# Nanobody substitutions against a DUF504 domain-containing protein

The target, a DUF504 domain-containing protein from Nitrososphaerota: MARKGRLEEIFSKALYADDAALYSVSYRDFENIVEVSLPEFVSLSENLQVIPQNRIVLVKKGNQILYRKHGY

The starting nanobody (VHH): QVQLQESGGGLVQPGGSLRLSCAASGFTFRIVSMRWYRQAPGEEREFVAFIVIKIGRINYADSVKGRFTISRDNGKNTLYLQMNSLKPEDTAVYFCVADNFRFGYSWGQGTQVTVSS

The predicted pose of the binder on its target:
């Protein structure tokens, strides 16, 4: 089960209190896992207006895992 | 909200080439990625290639690398698949698919590609 409130907190901190370029977002697109930087994800999500939360499987800062969807 | 129409399929001899097109209409400004799938009779759907539109990330299935090229027309909302060095095992219905984070996936109706001697 995804932690929806935690994702929003991570993104807010990364964008407004840290360096967003250090973060990556991995999301599922059919059988593929697509990993993009957080700035790229902001572009894909229309400035975070459309976030596919149930498709997000991993969020990292460098090598630090900040969010992992259960079962991944 | 997005309609997709494939074209360009047909019958071709082994070693030949075809160029598939997929015209997108409707709310195309919200498309995140587009891709090609194919399905042969009695088989499961197989991934062929995708492009993440805004960042230009491209990926191919191993079975088509070096032979197929995915591309897009910036001004016409059209996805292409250039298929070279075609083999009988490429015979399938080819589907165009568009991904939208809000509304999910939209599928075309498919175009038949037949590679036969």
């Amino acid at each position: 089960m995804a932690r929806k409130g935690r994702l929003e907190e991570i993104f807010s901190k990364a964008l407004y209190a840290d360096d967003a370029a250090l973060y990556s977002v991995s999301y599922r697109d059919f059988e593929n896992i697509v990993e993009v930087s957080l700035p790229e994800f902001v572009s894909l999500s229309e400035n975070l207006q459309v976030i596919p939360q149930n498709r997000i499987v991993l969020v990292k800062k460098g090598n630090q895992i900040l969010y992992r969807k259960h079962g991944y | 909200q997005v309609q997709l129409q494939e074209s360009g399929g047909g019958l071709v001899q082994p070693g030949g080439s075809l160029r598939l097109s997929c015209a997108a209409s409707g709310f195309t400004f919200r498309i995140v990625s587009m891709r090609w799938y194919r399905q042969a009779p009695g088989e499961e759907r197989e991934f062929v290639a995708f492009i993440v539109i805004k960042i230009g990330r491209i990926n191919y299935a191993d079975s088509v690398k070096g032979r197929f090229t995915i591309s897009r027309d910036n001004g016409k909302n059209t996805l292409y698949l250039q298929m070279n060095s075609l083999k009988p095992e490429d015979t399938a219905v080819y589907f165009c698919v568009a991904d939208n984070f809000r509304f999910g996936y939209s599928w075309g109706q498919g175009t038949q590609v037949t590679v036969s001697s």

The target's site combines an acidic stretch from Tyr27 to Val36, with Phe30 in its loop, a helix carrying Glu40, Ser43 and Leu44, and a loop from Leu48 to Pro52 that leads to Arg55. Residues are numbered sequentially along each chain, without an antibody numbering scheme. All structures and binding outcomes here are computed estimates, and none has been measured.

## Trial 1: I55A

With I55A in CDR2, predicted binding is weaker than for the starting design. The binder's Ile55 rests against the target's Val36 and Glu40, and alanine is probably too short to fill that space. The variant has no reliable pose to confirm this, and the starting design remains the running best.

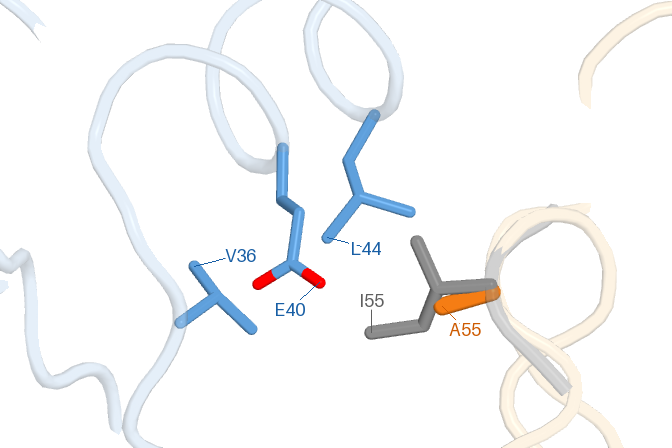
I55A near the target's Val36, Glu40 and Leu44, with the old side chain gray, the new one orange and target residues blue. Here and below, any dashes link polar atoms that lie close in one sampled model; the text follows the consensus of the predictions, so the two can differ.

## Trial 2: K54S

K54S in CDR2 leaves predicted affinity about the same and is not kept. The binder's Lys54 hydrogen-bonds to the backbone of the target's Ser43, whereas serine only grazes Ser43 and Leu44. The binder's Arg30 takes over that bond, possibly compensating, while giving up its salt bridge to the target's Glu46.

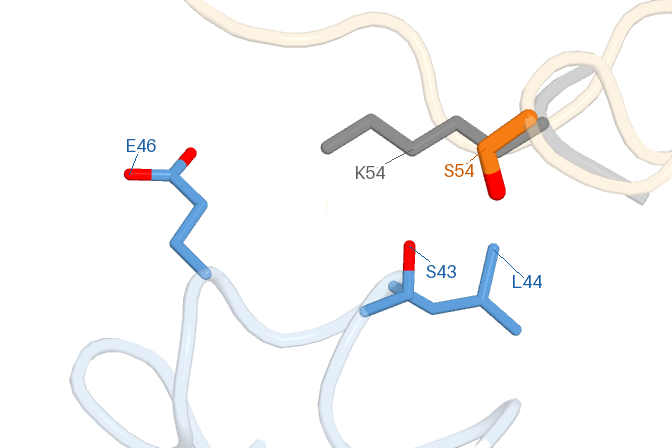
K54S beside the target's Ser43, Leu44 and Glu46.

## Trial 3: F101Y

F101Y in CDR3 is predicted to boost binding and becomes the running best. The binder's Phe101 sits among the target's Tyr27, Phe41, Leu44, Ser45, Val50, Pro52 and Arg55. Tyrosine keeps the last three, adds Ile51 and hydrogen-bonds to the target's Asp29, while the binder's Tyr105 loses its own bond to Asp29. Several other contacts shift, so the gain may reflect this rearrangement as much as the new hydroxyl.

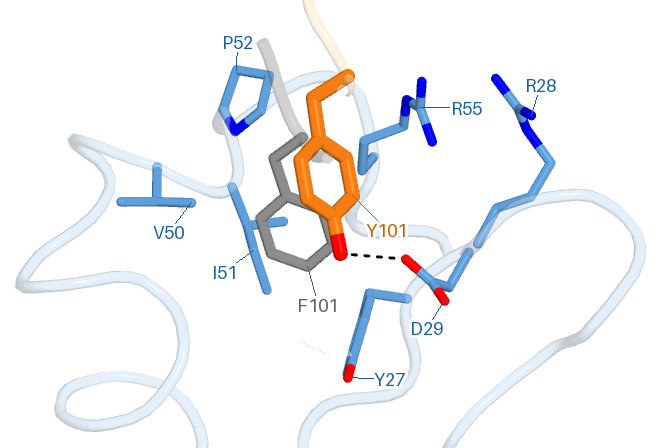
F101Y among the target's Tyr27, Asp29, Val50, Ile51, Pro52 and Arg55.

## Trial 4: Y105V

The modelled interaction gets stronger with Y105V in CDR3, which is carried forward. The binder's Tyr105 now hydrogen-bonds to the target's Arg28 and lies against Phe30; valine keeps only the Phe30 contact. A compact nonpolar group may suit that ring, though the contacts alone do not explain the gain.

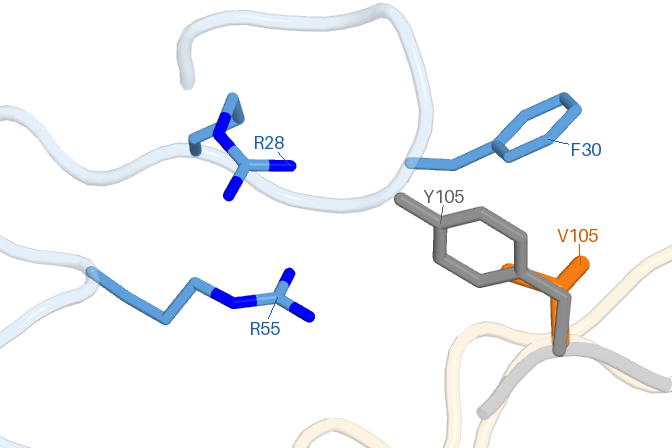
Y105V with the target's Arg28, Phe30 and Arg55.

## Trial 5: V105T

V105T is predicted to impair binding severely, so valine stays. Threonine has nearly the same shape but replaces a methyl with a hydroxyl, which probably suits the target's Phe30 poorly. Tyrosine also has a hydroxyl, but offers a ring for packing. No dependable pose emerges for the variant.

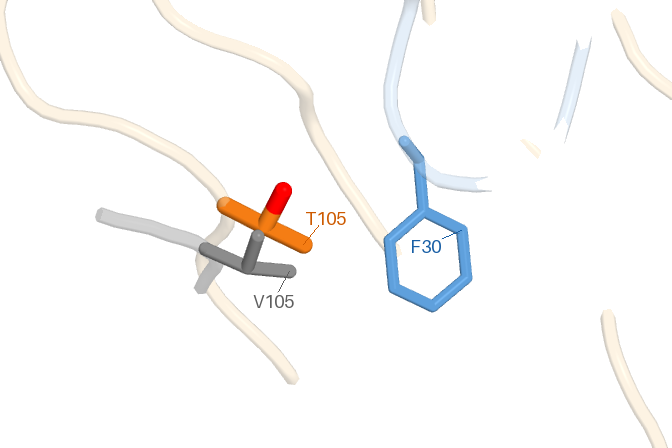
V105T next to the target's Phe30.

## Trial 6: K54H + D99E

Predicted affinity is far lower with K54H + D99E, and the pair is dropped. The binder's Lys54 contacts the target's Ser43 backbone and Leu44. In CDR3, Asp99 forms a salt bridge with the target's Arg55 and a hydrogen bond to the Phe30 backbone, despite lying near the like-charged Asp29. Glutamate's extra length could upset this arrangement, but the variant's pose is uncertain and neither substitution is isolated.

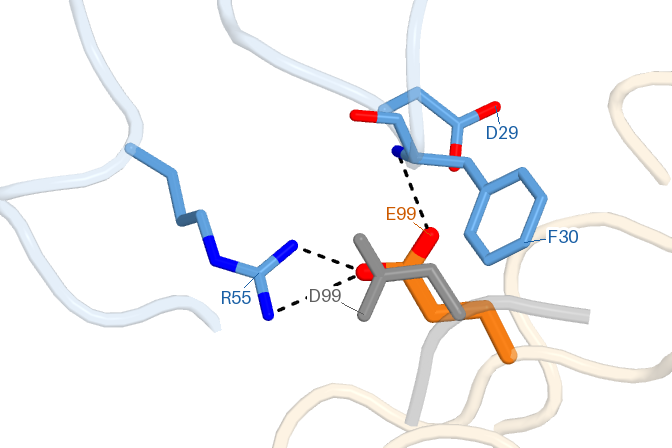
D99E near the target's Asp29, Phe30 and Arg55.

## Trial 7: V97Y + D99Y

For V97Y + D99Y, both in CDR3, predicted binding is much weaker, leaving the running best unchanged. The binder's Val97 and Asp99 both touch the target's Phe30. Two large rings could crowd it, and the salt bridge to Arg55 is no longer possible. The model cannot place this variant reliably, and either substitution could be responsible.

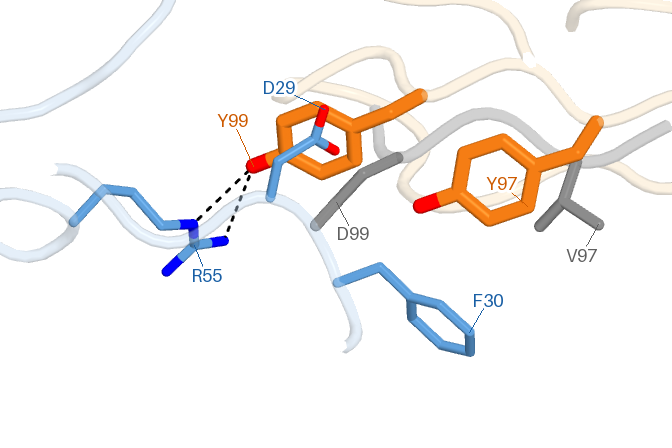
V97Y + D99Y around the target's Asp29, Phe30 and Arg55.

## Trial 8: R35K + R57H

R35K + R57H is predicted to diminish binding sharply and is discarded. In CDR1, lysine retains Arg35's salt bridge to the target's Asp29 and its Phe30 contact, but loses the hydrogen bond to Asn32. In CDR2, histidine trades Arg57's bond to the target's Glu35 backbone for contact with Val34. The binder's Val32 and Val97 also lose their nonpolar contacts, so the cost may be spread widely.

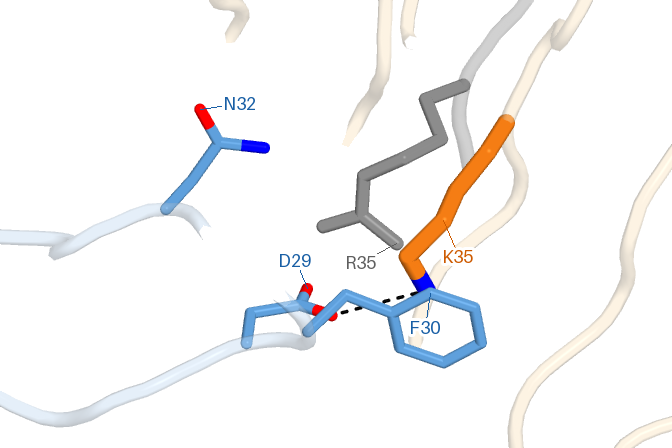
R35K beside the target's Asp29, Phe30 and Asn32.

## Trial 9: D99N

Predicted binding is essentially unchanged with D99N, and Asp99 is retained. Asparagine gives up the salt bridge to the target's Arg55 and the bond to the Phe30 backbone, but replaces repulsion from Asp29 with a hydrogen bond. These effects may cancel, suggesting that a small polar side chain can serve here without a charge.

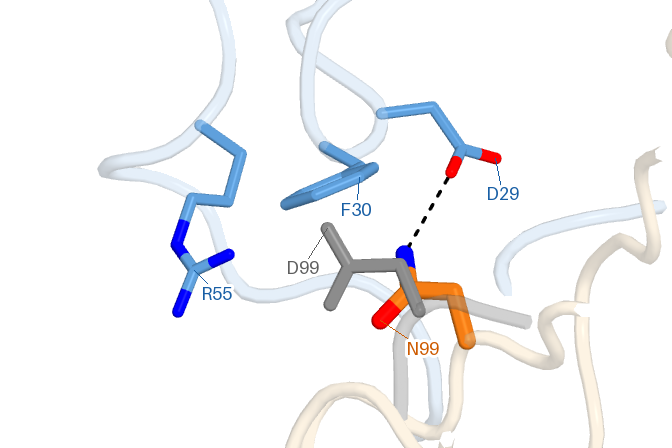
D99N with the target's Asp29, Phe30 and Arg55.

## Trial 10: F50I

The modelled interaction gets far weaker with F50I in CDR2, so it is set aside. The binder's Phe50 lies against the target's Val34, and branched isoleucine may be unable to cover the strand as a flat ring does. Without a trustworthy pose, that reading is tentative.

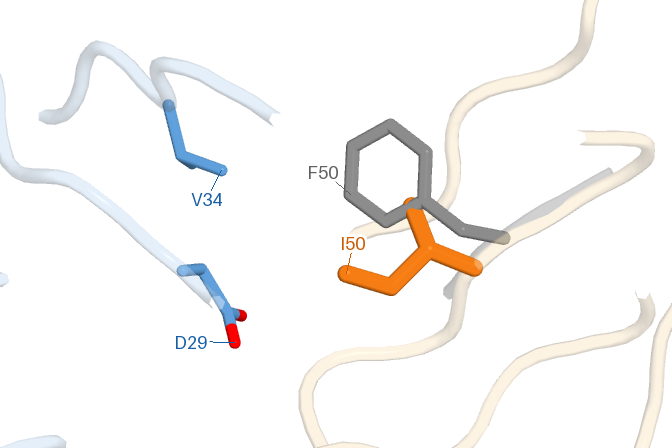
F50I near the target's Asp29 and Val34.

## Trial 11: R35H + I55L

R35H + I55L is predicted to improve binding and becomes the running best. Histidine replaces Arg35's salt bridge to the target's Asp29 with a hydrogen bond and close packing, keeps the Asn32 bond and loses contact with Phe30. The binder's Ile55 by now touches only the target's Leu44, whereas leucine reaches Glu40 as well. Either change could supply the gain.

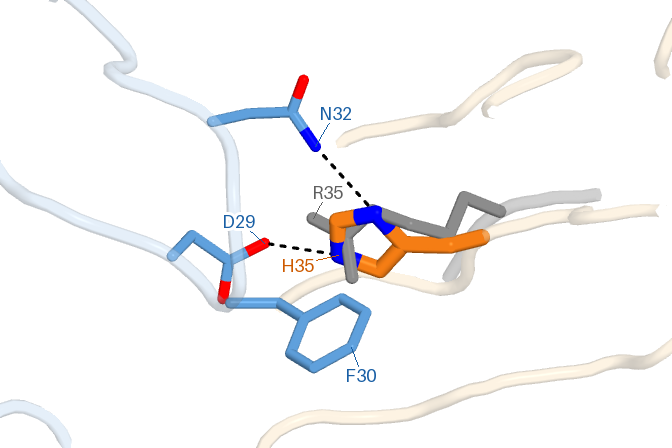
R35H beside the target's Asp29, Phe30 and Asn32.

## Trial 12: D99L

With D99L, predicted affinity is much lower, and the variant is dropped. Leucine's side chain cannot hydrogen-bond to the target's Phe30 backbone or pair with Arg55. The nanobody adopts a different pose, with Leu99 against the target's Ala21 and Pro39, suggesting that the original polar surroundings disfavor a hydrophobic residue.

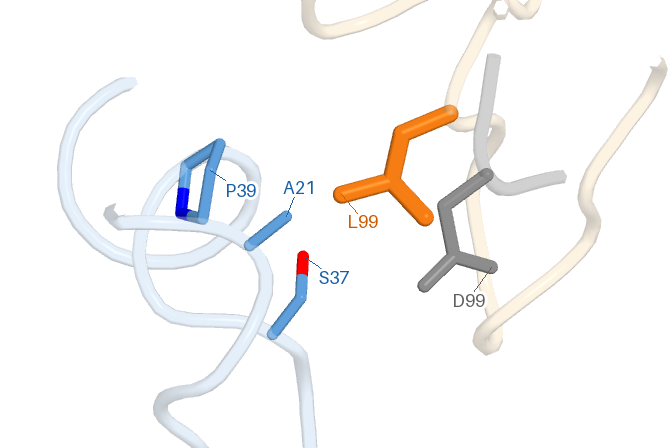
D99L with the target's Ala21, Ser37 and Pro39.

## Trial 13: V32I

V32I in CDR1 makes predicted binding weaker and is not adopted. Isoleucine keeps valine's contacts with the target's Leu44 and Ile51 and adds Val50. The contacts give no clear reason for the loss, although the extra carbon may crowd a space that valine already fills.

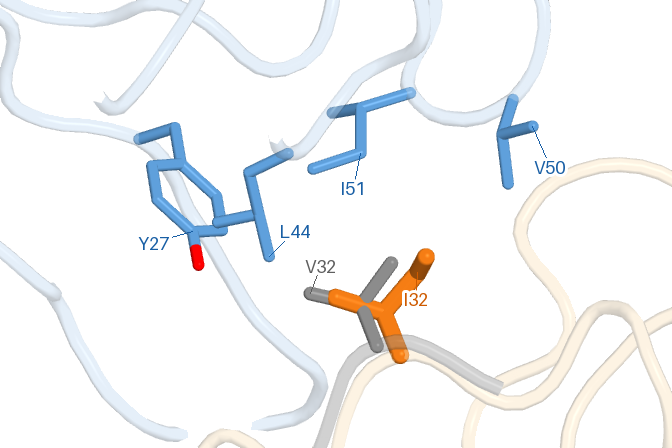
V32I among the target's Tyr27, Leu44, Val50 and Ile51.

## Trial 14: D99Y + Y101F

D99Y + Y101F is predicted to impair binding greatly, and the running best stands. The pair removes the binder's Asp99 salt bridge to the target's Arg55 and the Tyr101 hydroxyl that bonds to Asp29. No reliable pose is found. Tyr99 also appears in trial 7, which casts suspicion on it without isolating it.

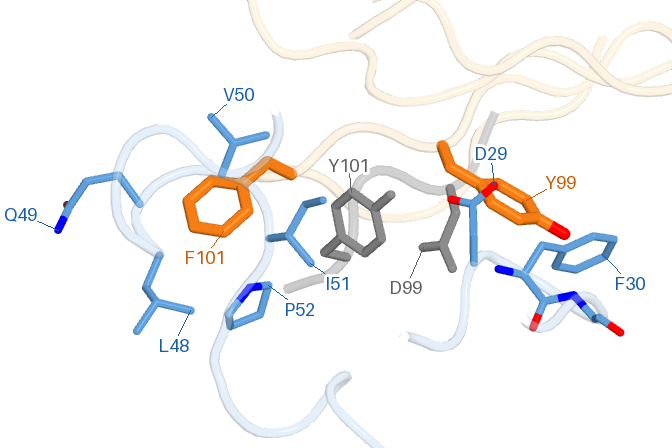
D99Y + Y101F near the target's Asp29, Phe30, Val50, Ile51 and Pro52.

## Trial 15: R57K

Predicted affinity holds about level with R57K, so arginine stays. The binder's Arg57 bonds to the target's Glu35 backbone and forms a salt bridge with Glu40, while lysine only brushes Glu35 and Val36. Those bonds appear dispensable, perhaps because a positive charge remains near the acidic surface.

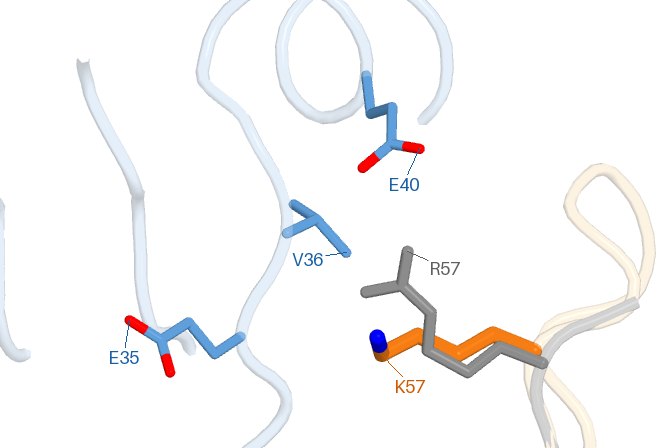
R57K beside the target's Glu35, Val36 and Glu40.

## Trial 16: L55V

The modelled interaction gets weaker with L55V, and leucine is retained. Both side chains touch the target's Glu40 and Leu44, so no partner is lost. Shorter valine probably packs less fully against the helix, consistent with the result for alanine in trial 1.

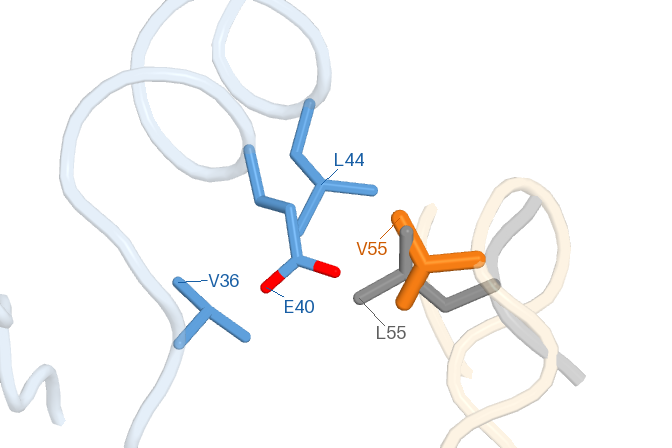
L55V with the target's Val36, Glu40 and Leu44.

## Trial 17: H35E

Predicted binding is far weaker with H35E, which is discarded. The binder's His35 hydrogen-bonds to the target's Asp29 and Asn32. Glutamate would remove a hydrogen-bond donor and bring a negative charge up to Asp29, a likely source of repulsion, though the variant's pose is unresolved.

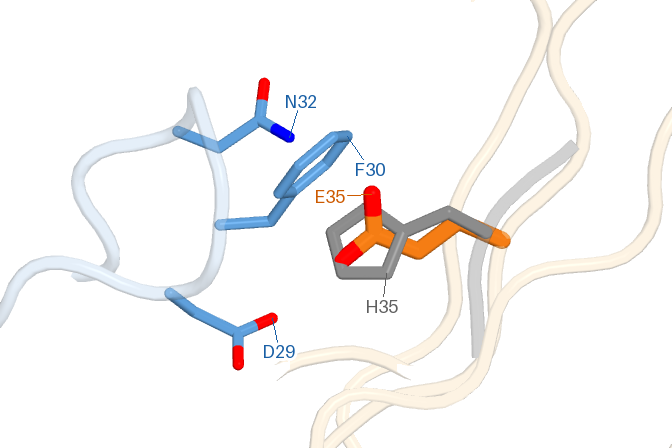
H35E near the target's Asp29, Phe30 and Asn32.

## Trial 18: Y101F

Y101F alone has no appreciable effect on predicted binding, and tyrosine stays. Phenylalanine loses the hydrogen bond to the target's Asp29 but still packs against Asp29, Ile51, Pro52 and Arg55, and adds Val50. The hydroxyl thus seems optional in this background, despite the gain in trial 3. This also points to D99Y as the main cause of the loss in trial 14.

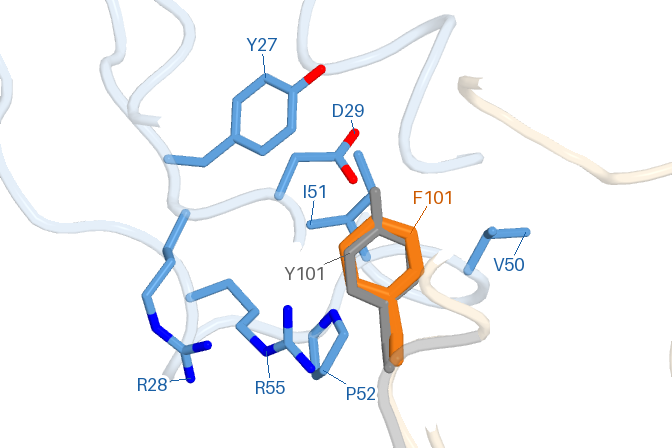
Y101F among the target's Asp29, Val50, Ile51, Pro52 and Arg55.

## The final design and what the target favors

The overall best comes from trial 11 and carries R35H + I55L + F101Y + Y105V. Its predicted binding is far stronger than that of the starting design, and its interface is modelled with moderate confidence.

The final sequence: QVQLQESGGGLVQPGGSLRLSCAASGFTFRIVSMHWYRQAPGEEREFVAFIVIKLGRINYADSVKGRFTISRDNGKNTLYLQMNSLKPEDTAVYFCVADNYRFGVSWGQGTQVTVSS

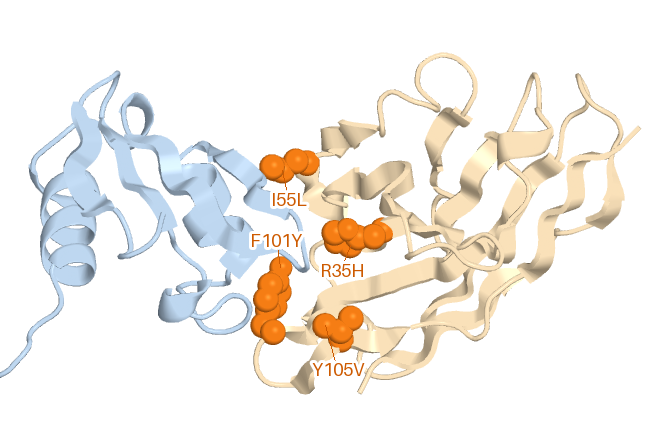
The final complex, with the target pale blue, the binder pale orange and side chains that differ from the start as orange spheres.

The predictions favor closely fitted nonpolar contacts around a polar center at the target's Asp29. At that center, the binder does well with a hydrogen-bond donor such as histidine at position 35 and a small polar residue, aspartate or asparagine, at 99. Position 101 takes either tyrosine or phenylalanine against the target's Ile51, Pro52 and Arg55.

Around the center, the predictions favor the binder's Val105 against the target's Phe30, Phe50 against Val34, and Val32 and Leu55 against Leu44. The binder's positions 54 and 57 appear more forgiving, accepting serine and lysine respectively.

The predictions argue against a negative charge at binder position 35, bulky or hydrophobic residues at 99, threonine at 105, isoleucine at 32 or 50, and shorter side chains at 55.